# Fitting a minibinder to Rpo11

How can a small protein cover a greasy surface while accommodating the charges scattered around it? That is the problem posed by DNA-directed RNA polymerase subunit Rpo11 from *Thermococcus kodakarensis*, where leucines, alanines and aromatic rings lie among glutamates and arginines.

Target sequence: MRIEVIRREENLLEFYLEGEDHTFANLLTETLHENEHVTFAGYTIEHPITMARKPRFKVVTDGKITPEKALEEAAQKIFDRAREVLEAWKAAIE

Starting binder sequence: NDNEPLGPKGNSPRARRILRLLRKGWRIMKPAILDAMKRFGLKSEDEALRFGMRLAEERKARQ

Folding the sequences together gives this model.
């Protein structure tokens, strides 16, 4: 998994997240949208056959936090929730 | 601070922290959602992921 920055402007960050497909990209996008200061989060897979594991993300914030901070907070949320998701799932199947 | 950049190659200390968190989290989640998809006959990994996230939120709210 790697980050390649494409564009950085005031309150806008555009980057590739290489190594995972649309399922992970959906998780990250949904998690970014949970932040009240994120005004836009989305991704596209530019060439679905050849670049299925290189989604291009765009994150825009309202200026109260940076897109980098929003991305870091989303990553922290995913990490914190991972065990909670696993435990909730184990409880549902037992 | 909030203004710490990722760097153009994504190899800054902040980028590395972000990637570590994402990798560790996904390494736990992905096997769980694949298992959920098989057990409950869910249509996709995306559906299984959203279902797991809702279960975790509901379980946390009951604590």
């Amino acid at each position: 998994m790697r980050i390649e920055v494409i564009r950085r402007e005031e309150n806008l960050l555009e980057f590739y997240l290489e190594g995972e497909d649309h399922t992970f990209a959906n998780l990250l996008t949904e998690t970014l949208h949970e932040n009240e200061h994120v005004t836009f989060a989305g991704y596209t897979i530019e060439h679905p056959i050849t670049m299925a594991r290189k989604p291009r993300f765009k994150v825009v914030t309202d200026g109260k936090i940076t897109p980098e901070k929003a991305l870091e907070e989303a990553a922290q949320k995913i990490f914190d929730r991972a065990r909670e998701v696993l435990e909730a799932w184990k409880a549902a199947i037992e | 601070n909030d203004n710490e950049p990722l760097g153009p190659k994504g190899n800054s200390p902040r980028a590395r922290r972000i990637l570590r968190l994402l990798r560790k989290g996904w390494r736990i989640m992905k096997p769980a959602i694949l298992d959920a998809m098989k057990r409950f006959g869910l249509k996709s990994e995306d559906e299984a992921l959203r279902f797991g996230m809702r279960l975790a939120e509901e379980r946390k709210a009951r604590q």

The binder meets this surface with an N-terminal loop and two helices. Each mutant is compared with the baseline, the best design so far. All structures and binding outcomes here come from computation, not from measurement.

## 1. I28M

Problem: Ile28, in the binder's first helix, rests against target Ala82 and Leu86. What happens with flexible methionine?

Solution: Predicted affinity is about the same, so Ile28 stays. Methionine keeps target Ala82 and trades Leu86 for Phe79, plausibly an even hydrophobic exchange.

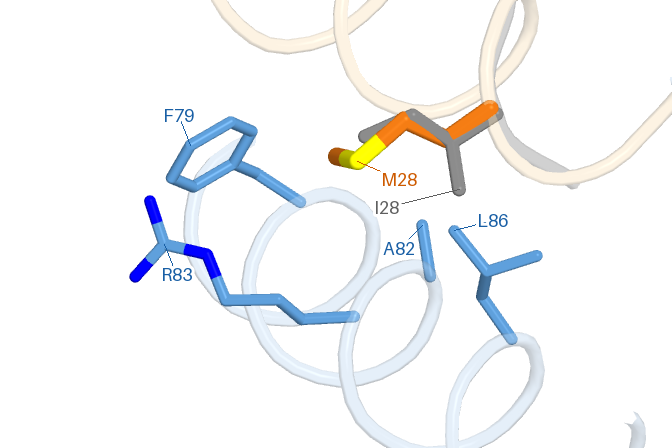
I28M, with the old side chain gray, the new one orange, and target Phe79, Ala82, Arg83 and Leu86 blue. In every panel, a dashed line is a polar contact in that particular model; the description keeps to bonds found in a majority of the models.

## 2. P8L

Problem: Binder loop residue Pro8 shares a backbone hydrogen bond with target Val5. Does swapping its rigid ring for leucine matter?

Solution: The model sees little difference, and the baseline stands. The bond persists, probably because it needs only main-chain atoms.

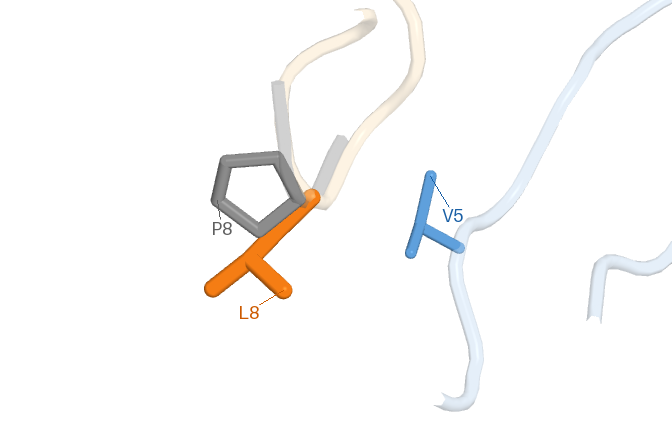
P8L beside target Val5.

## 3. N3D

Problem: Asn3, in the binder's loop, only grazes target Thr66. What does aspartate's negative charge do?

Solution: Binding is about as likely, by the model, and Asn3 remains. Aspartate also just brushes Thr66, perhaps too lightly to matter.

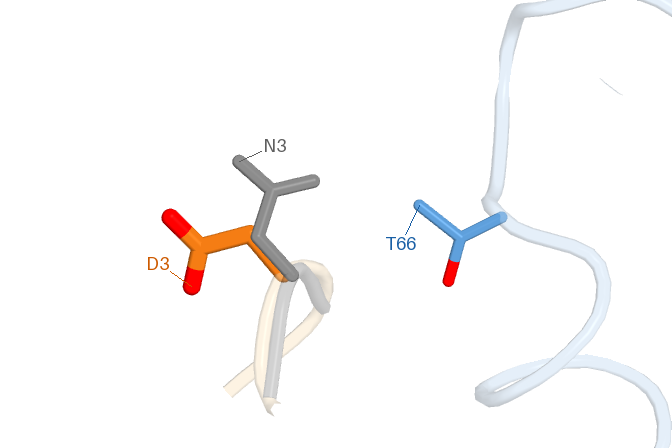
N3D near target Thr66.

## 4. F40K

Problem: Phe40, in the binder's first helix, leans on target Trp89 and Ile93. How does lysine compare?

Solution: Predicted affinity holds level, and lysine is not adopted. It loses Ile93 but still meets Trp89, presumably through its hydrocarbon stem.

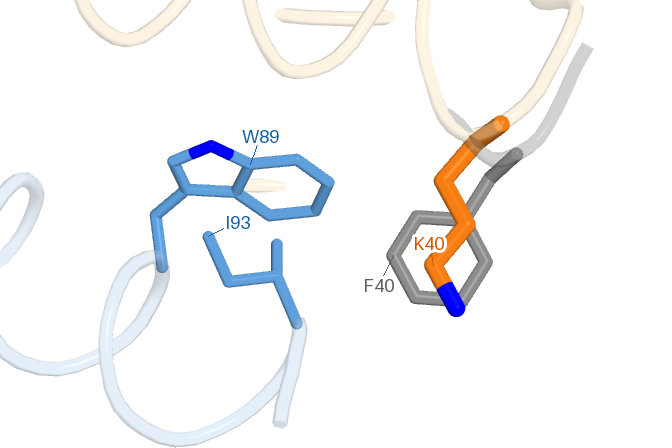
F40K with target Trp89 and Ile93.

## 5. M53L

Problem: Met53, in the binder's second helix, lies against target Arg81. What follows from shorter, branched leucine?

Solution: Predicted affinity is higher, and M53L enters the baseline. Leucine only skims target Leu27, Arg81 and Val85, while binder Asp35 settles against target Trp89. Leucine's own contacts do not explain the gain; its lower flexibility may help.

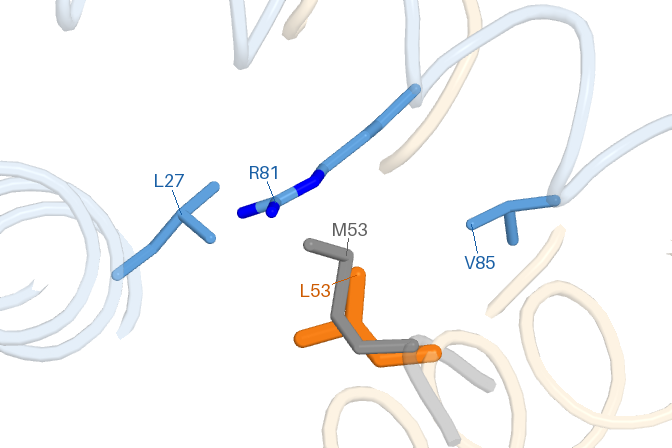
M53L among target Leu27, Arg81 and Val85.

## 6. N11K

Problem: Binder loop residue Asn11 has no lasting contact with the target. Does long, positive lysine change anything?

Solution: The prediction hardly moves, so Asn11 stays. Lysine finds no steady partner either, which likely explains the tie.

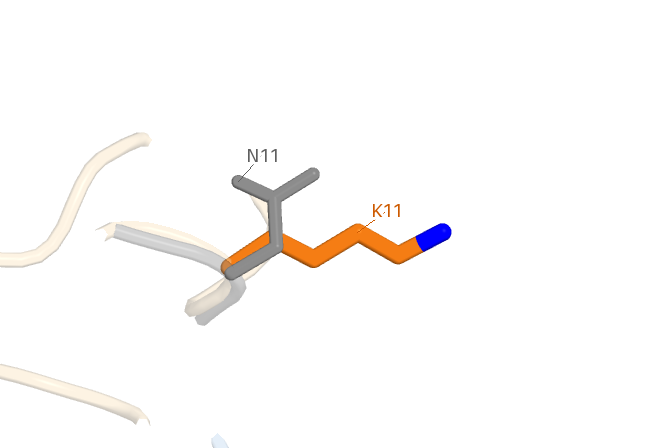
N11K, with no target residue close enough to draw.

## 7. E4D

Problem: Glu4, in the binder's loop, makes glancing contact with target Glu68. What if it shortens to aspartate?

Solution: Modelled affinity is similar, leaving the baseline alone. Aspartate keeps both the charge and the faint contact, so the target probably senses little change.

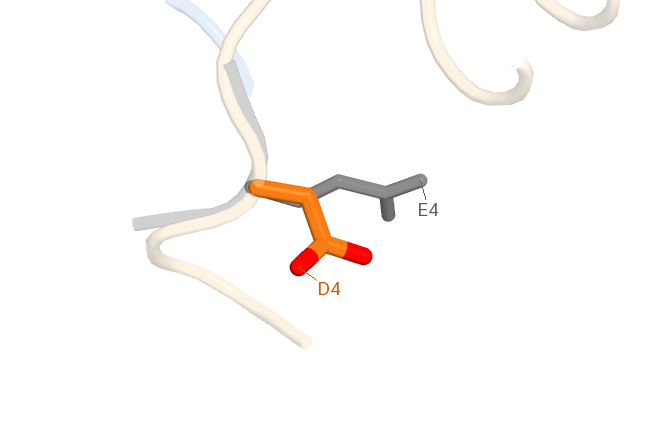
E4D, with no target residue within drawing range.

## 8. L22F

Problem: Leu22, in the binder's first helix, nestles among target Met1, Leu17, Phe24 and Ala75. How does bulkier phenylalanine fare?

Solution: It is about as likely to bind, by the model, and Leu22 is retained. The ring adds target Leu28, Leu71 and Ile78, but binder Arg23 loses its hydrogen bond to target Met1, and binder Trp26 its packing against target Glu20. These changes may cancel.

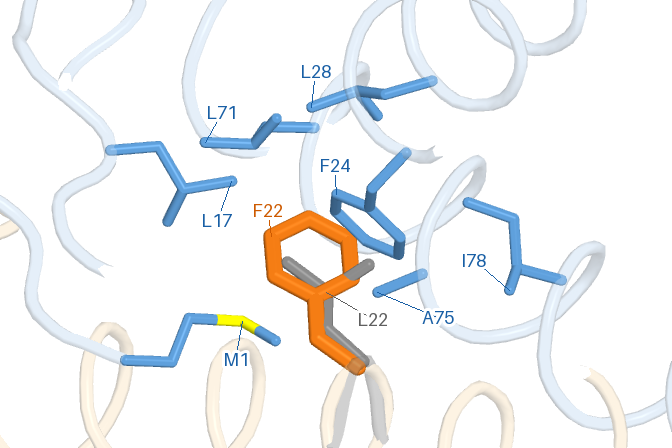
L22F amid target Met1, Leu17, Phe24, Leu28, Leu71, Ala75 and Ile78.

## 9. R59H

Problem: Arg59, in the binder's second helix, touches target Ala88. What does histidine do here?

Solution: Predicted affinity is slightly higher, and R59H is carried forward. Histidine still touches Ala88, and binder Leu55 now meets target Ala88 and Trp89. The compact ring may let this helix sit more snugly.

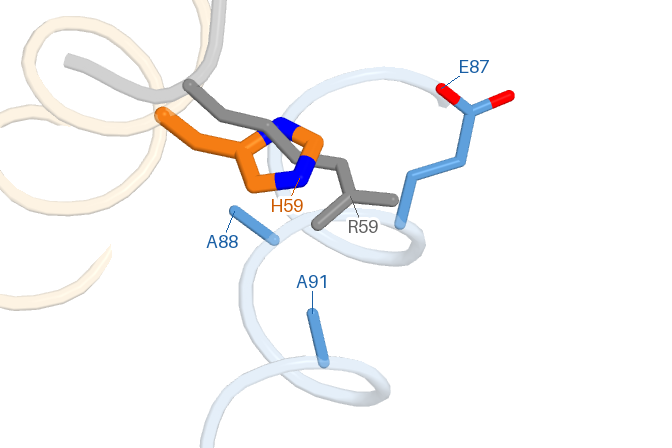
R59H beside target Glu87, Ala88 and Ala91.

## 10. H59Y

Problem: The binder's new His59 sits on target Ala88. What about tyrosine's larger ring?

Solution: Computed affinity is essentially unchanged, so histidine stays. Tyrosine spans target Glu87, Ala88 and Ala91, suggesting that either ring serves and extra reach adds little.

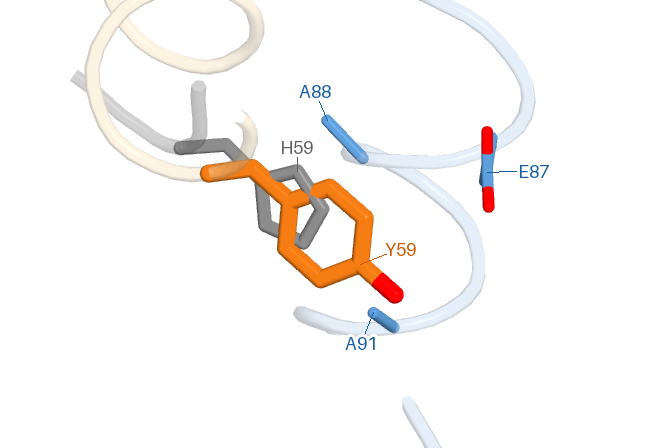
H59Y against target Glu87, Ala88 and Ala91.

## 11. P8H

Problem: Binder Pro8 still pairs its backbone with that of target Val5. How does polar histidine behave in this loop?

Solution: The model rates the two alike, and proline remains. Histidine preserves the pairing and adds a hydrogen bond to Val5's backbone, which may merely replace one with water.

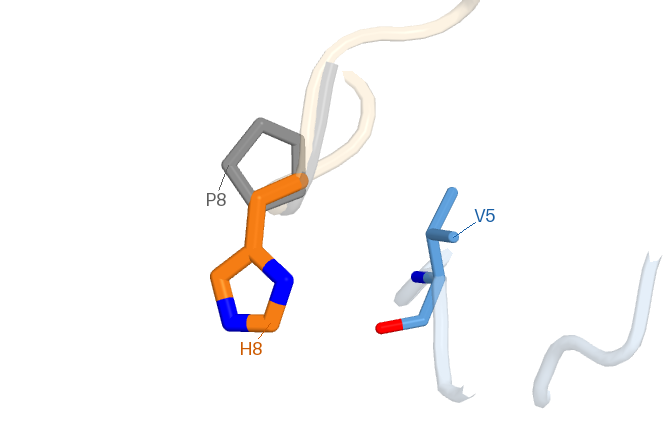
P8H next to target Val5.

## 12. F40L

Problem: In the current baseline, binder Phe40 contacts target Trp89. What if leucine replaces this first-helix ring?

Solution: The mutant is more likely to bind, by the model, and becomes the baseline. Leucine keeps Trp89, while binder Ile28 gains target Arg83 and binder Ala32 gains target Leu86. Since lysine gave no benefit in an earlier baseline, being both compact and nonpolar may be what helps seat the helix.

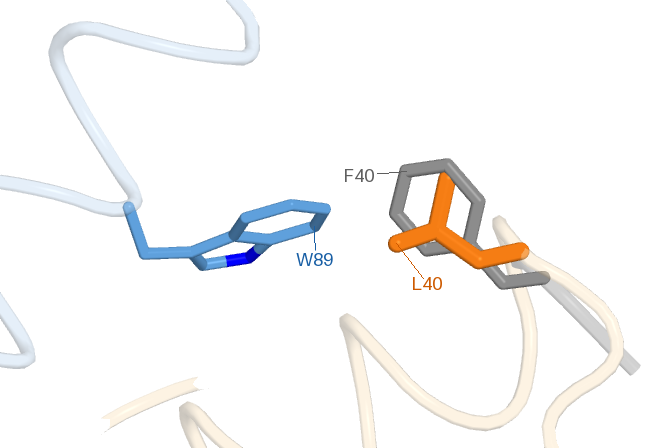
F40L against target Trp89.

## 13. L19W

Problem: Leu19, in the binder's first helix, covers target Met1, Arg2 and Ile3. What comes of a much larger tryptophan?

Solution: Predicted affinity barely shifts, and Leu19 is kept. Tryptophan contacts only Met1, hydrogen-bonding to its backbone as binder Arg23 stops doing so. Binder Lys9 gains a salt bridge to target Glu4, so gains plausibly balance losses.

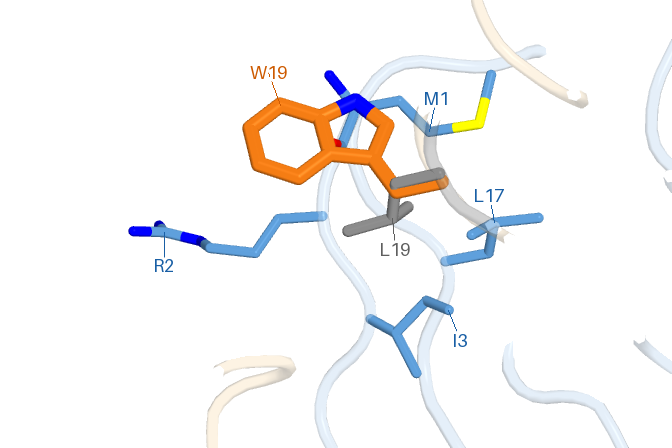
L19W with target Met1, Arg2, Ile3 and Leu17.

## 14. L6F

Problem: Binder loop residue Leu6 tucks against target Val5, Leu13 and Glu68. How does phenylalanine compare?

Solution: This mutant is less likely to bind, by the model, and is dropped. Phenylalanine adds target Ile3 and Leu71, plus a backbone hydrogen bond to Glu68. However, the bonds from binder Pro8 to target Val5 and binder Asp2 to target Thr66 disappear, suggesting that the ring displaces the loop.

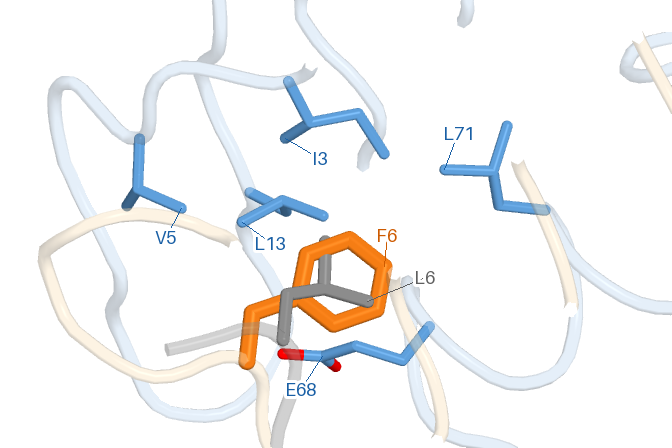
L6F among target Ile3, Val5, Leu13, Glu68 and Leu71.

## 15. L19A

Problem: Binder Leu19 still lies across target Met1, Arg2 and Ile3. What if it is trimmed to alanine?

Solution: Expected affinity is much the same, and the baseline holds. Alanine scarcely reaches Met1 and Ile3, but target Ile3 gains a backbone hydrogen bond with binder Gly10 and contact with binder Ile18, which may compensate.

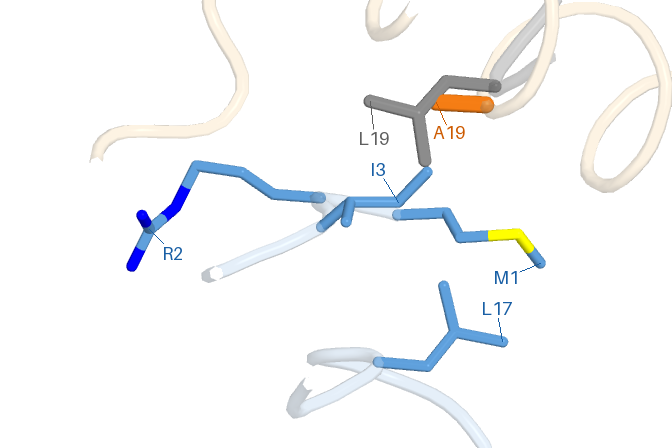
L19A near target Met1, Arg2, Ile3 and Leu17.

## 16. H59I

Problem: His59, in the binder's second helix, now touches target Glu87 and Ala88. What is the effect of isoleucine?

Solution: Predicted affinity is lower, so His59 stays. Isoleucine keeps only Ala88. A flat ring, whether histidine or tyrosine, may lie along this surface better than a branched chain or flexible arginine.

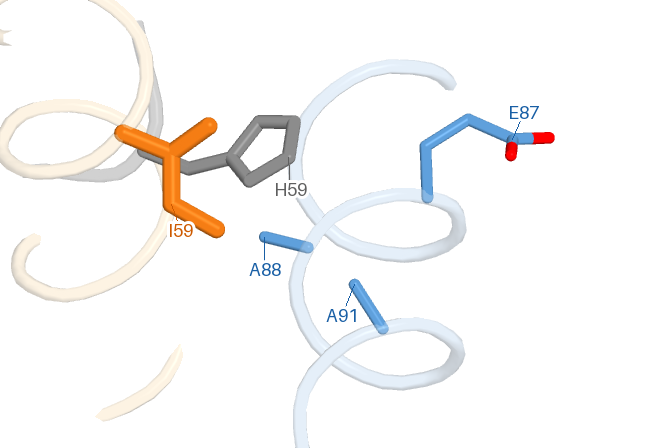
H59I beside target Glu87, Ala88 and Ala91.

## What Rpo11 wants from a binder

The best design combines M53L, R59H and F40L, and its predicted affinity is far higher than the starting binder's.

Final sequence: NDNEPLGPKGNSPRARRILRLLRKGWRIMKPAILDAMKRLGLKSEDEALRFGLRLAEEHKARQ

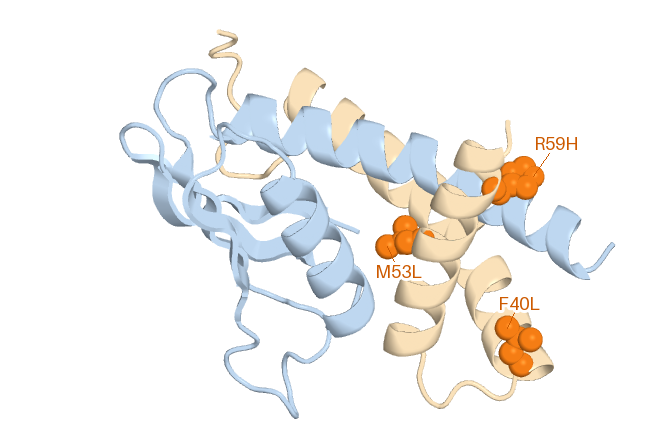
The final complex, with the target pale blue, the binder pale orange and the substituted side chains as orange spheres.

The predictions favor a hydrophobic core. Binder Ile18, Leu21, Leu22, Trp26, Ile28 and Met29 cover the target face that includes Phe24, Leu27, Ala75 and Ala82, while binder Ala36, Leu40, Phe51 and Leu55 surround target Trp89. At the rim, binder Arg14 and Arg17 form salt bridges with target Glu72. Most of these positions were never varied, so their roles rest on modelled contacts.

Among the tested binder positions, the model prefers leucine at 40 and 53 and a ring at 59, where histidine and tyrosine do about equally well. Position 19 tolerates both small and large side chains, and the loop substitutions at 3, 4, 8 and 11 make little difference.

The predictions argue against isoleucine at 59 and against phenylalanine at 6, where leucine leaves the loop's backbone hydrogen bonds intact. They also discourage adding bulk just to touch more of the target, since a larger side chain can cost its neighbors their contacts.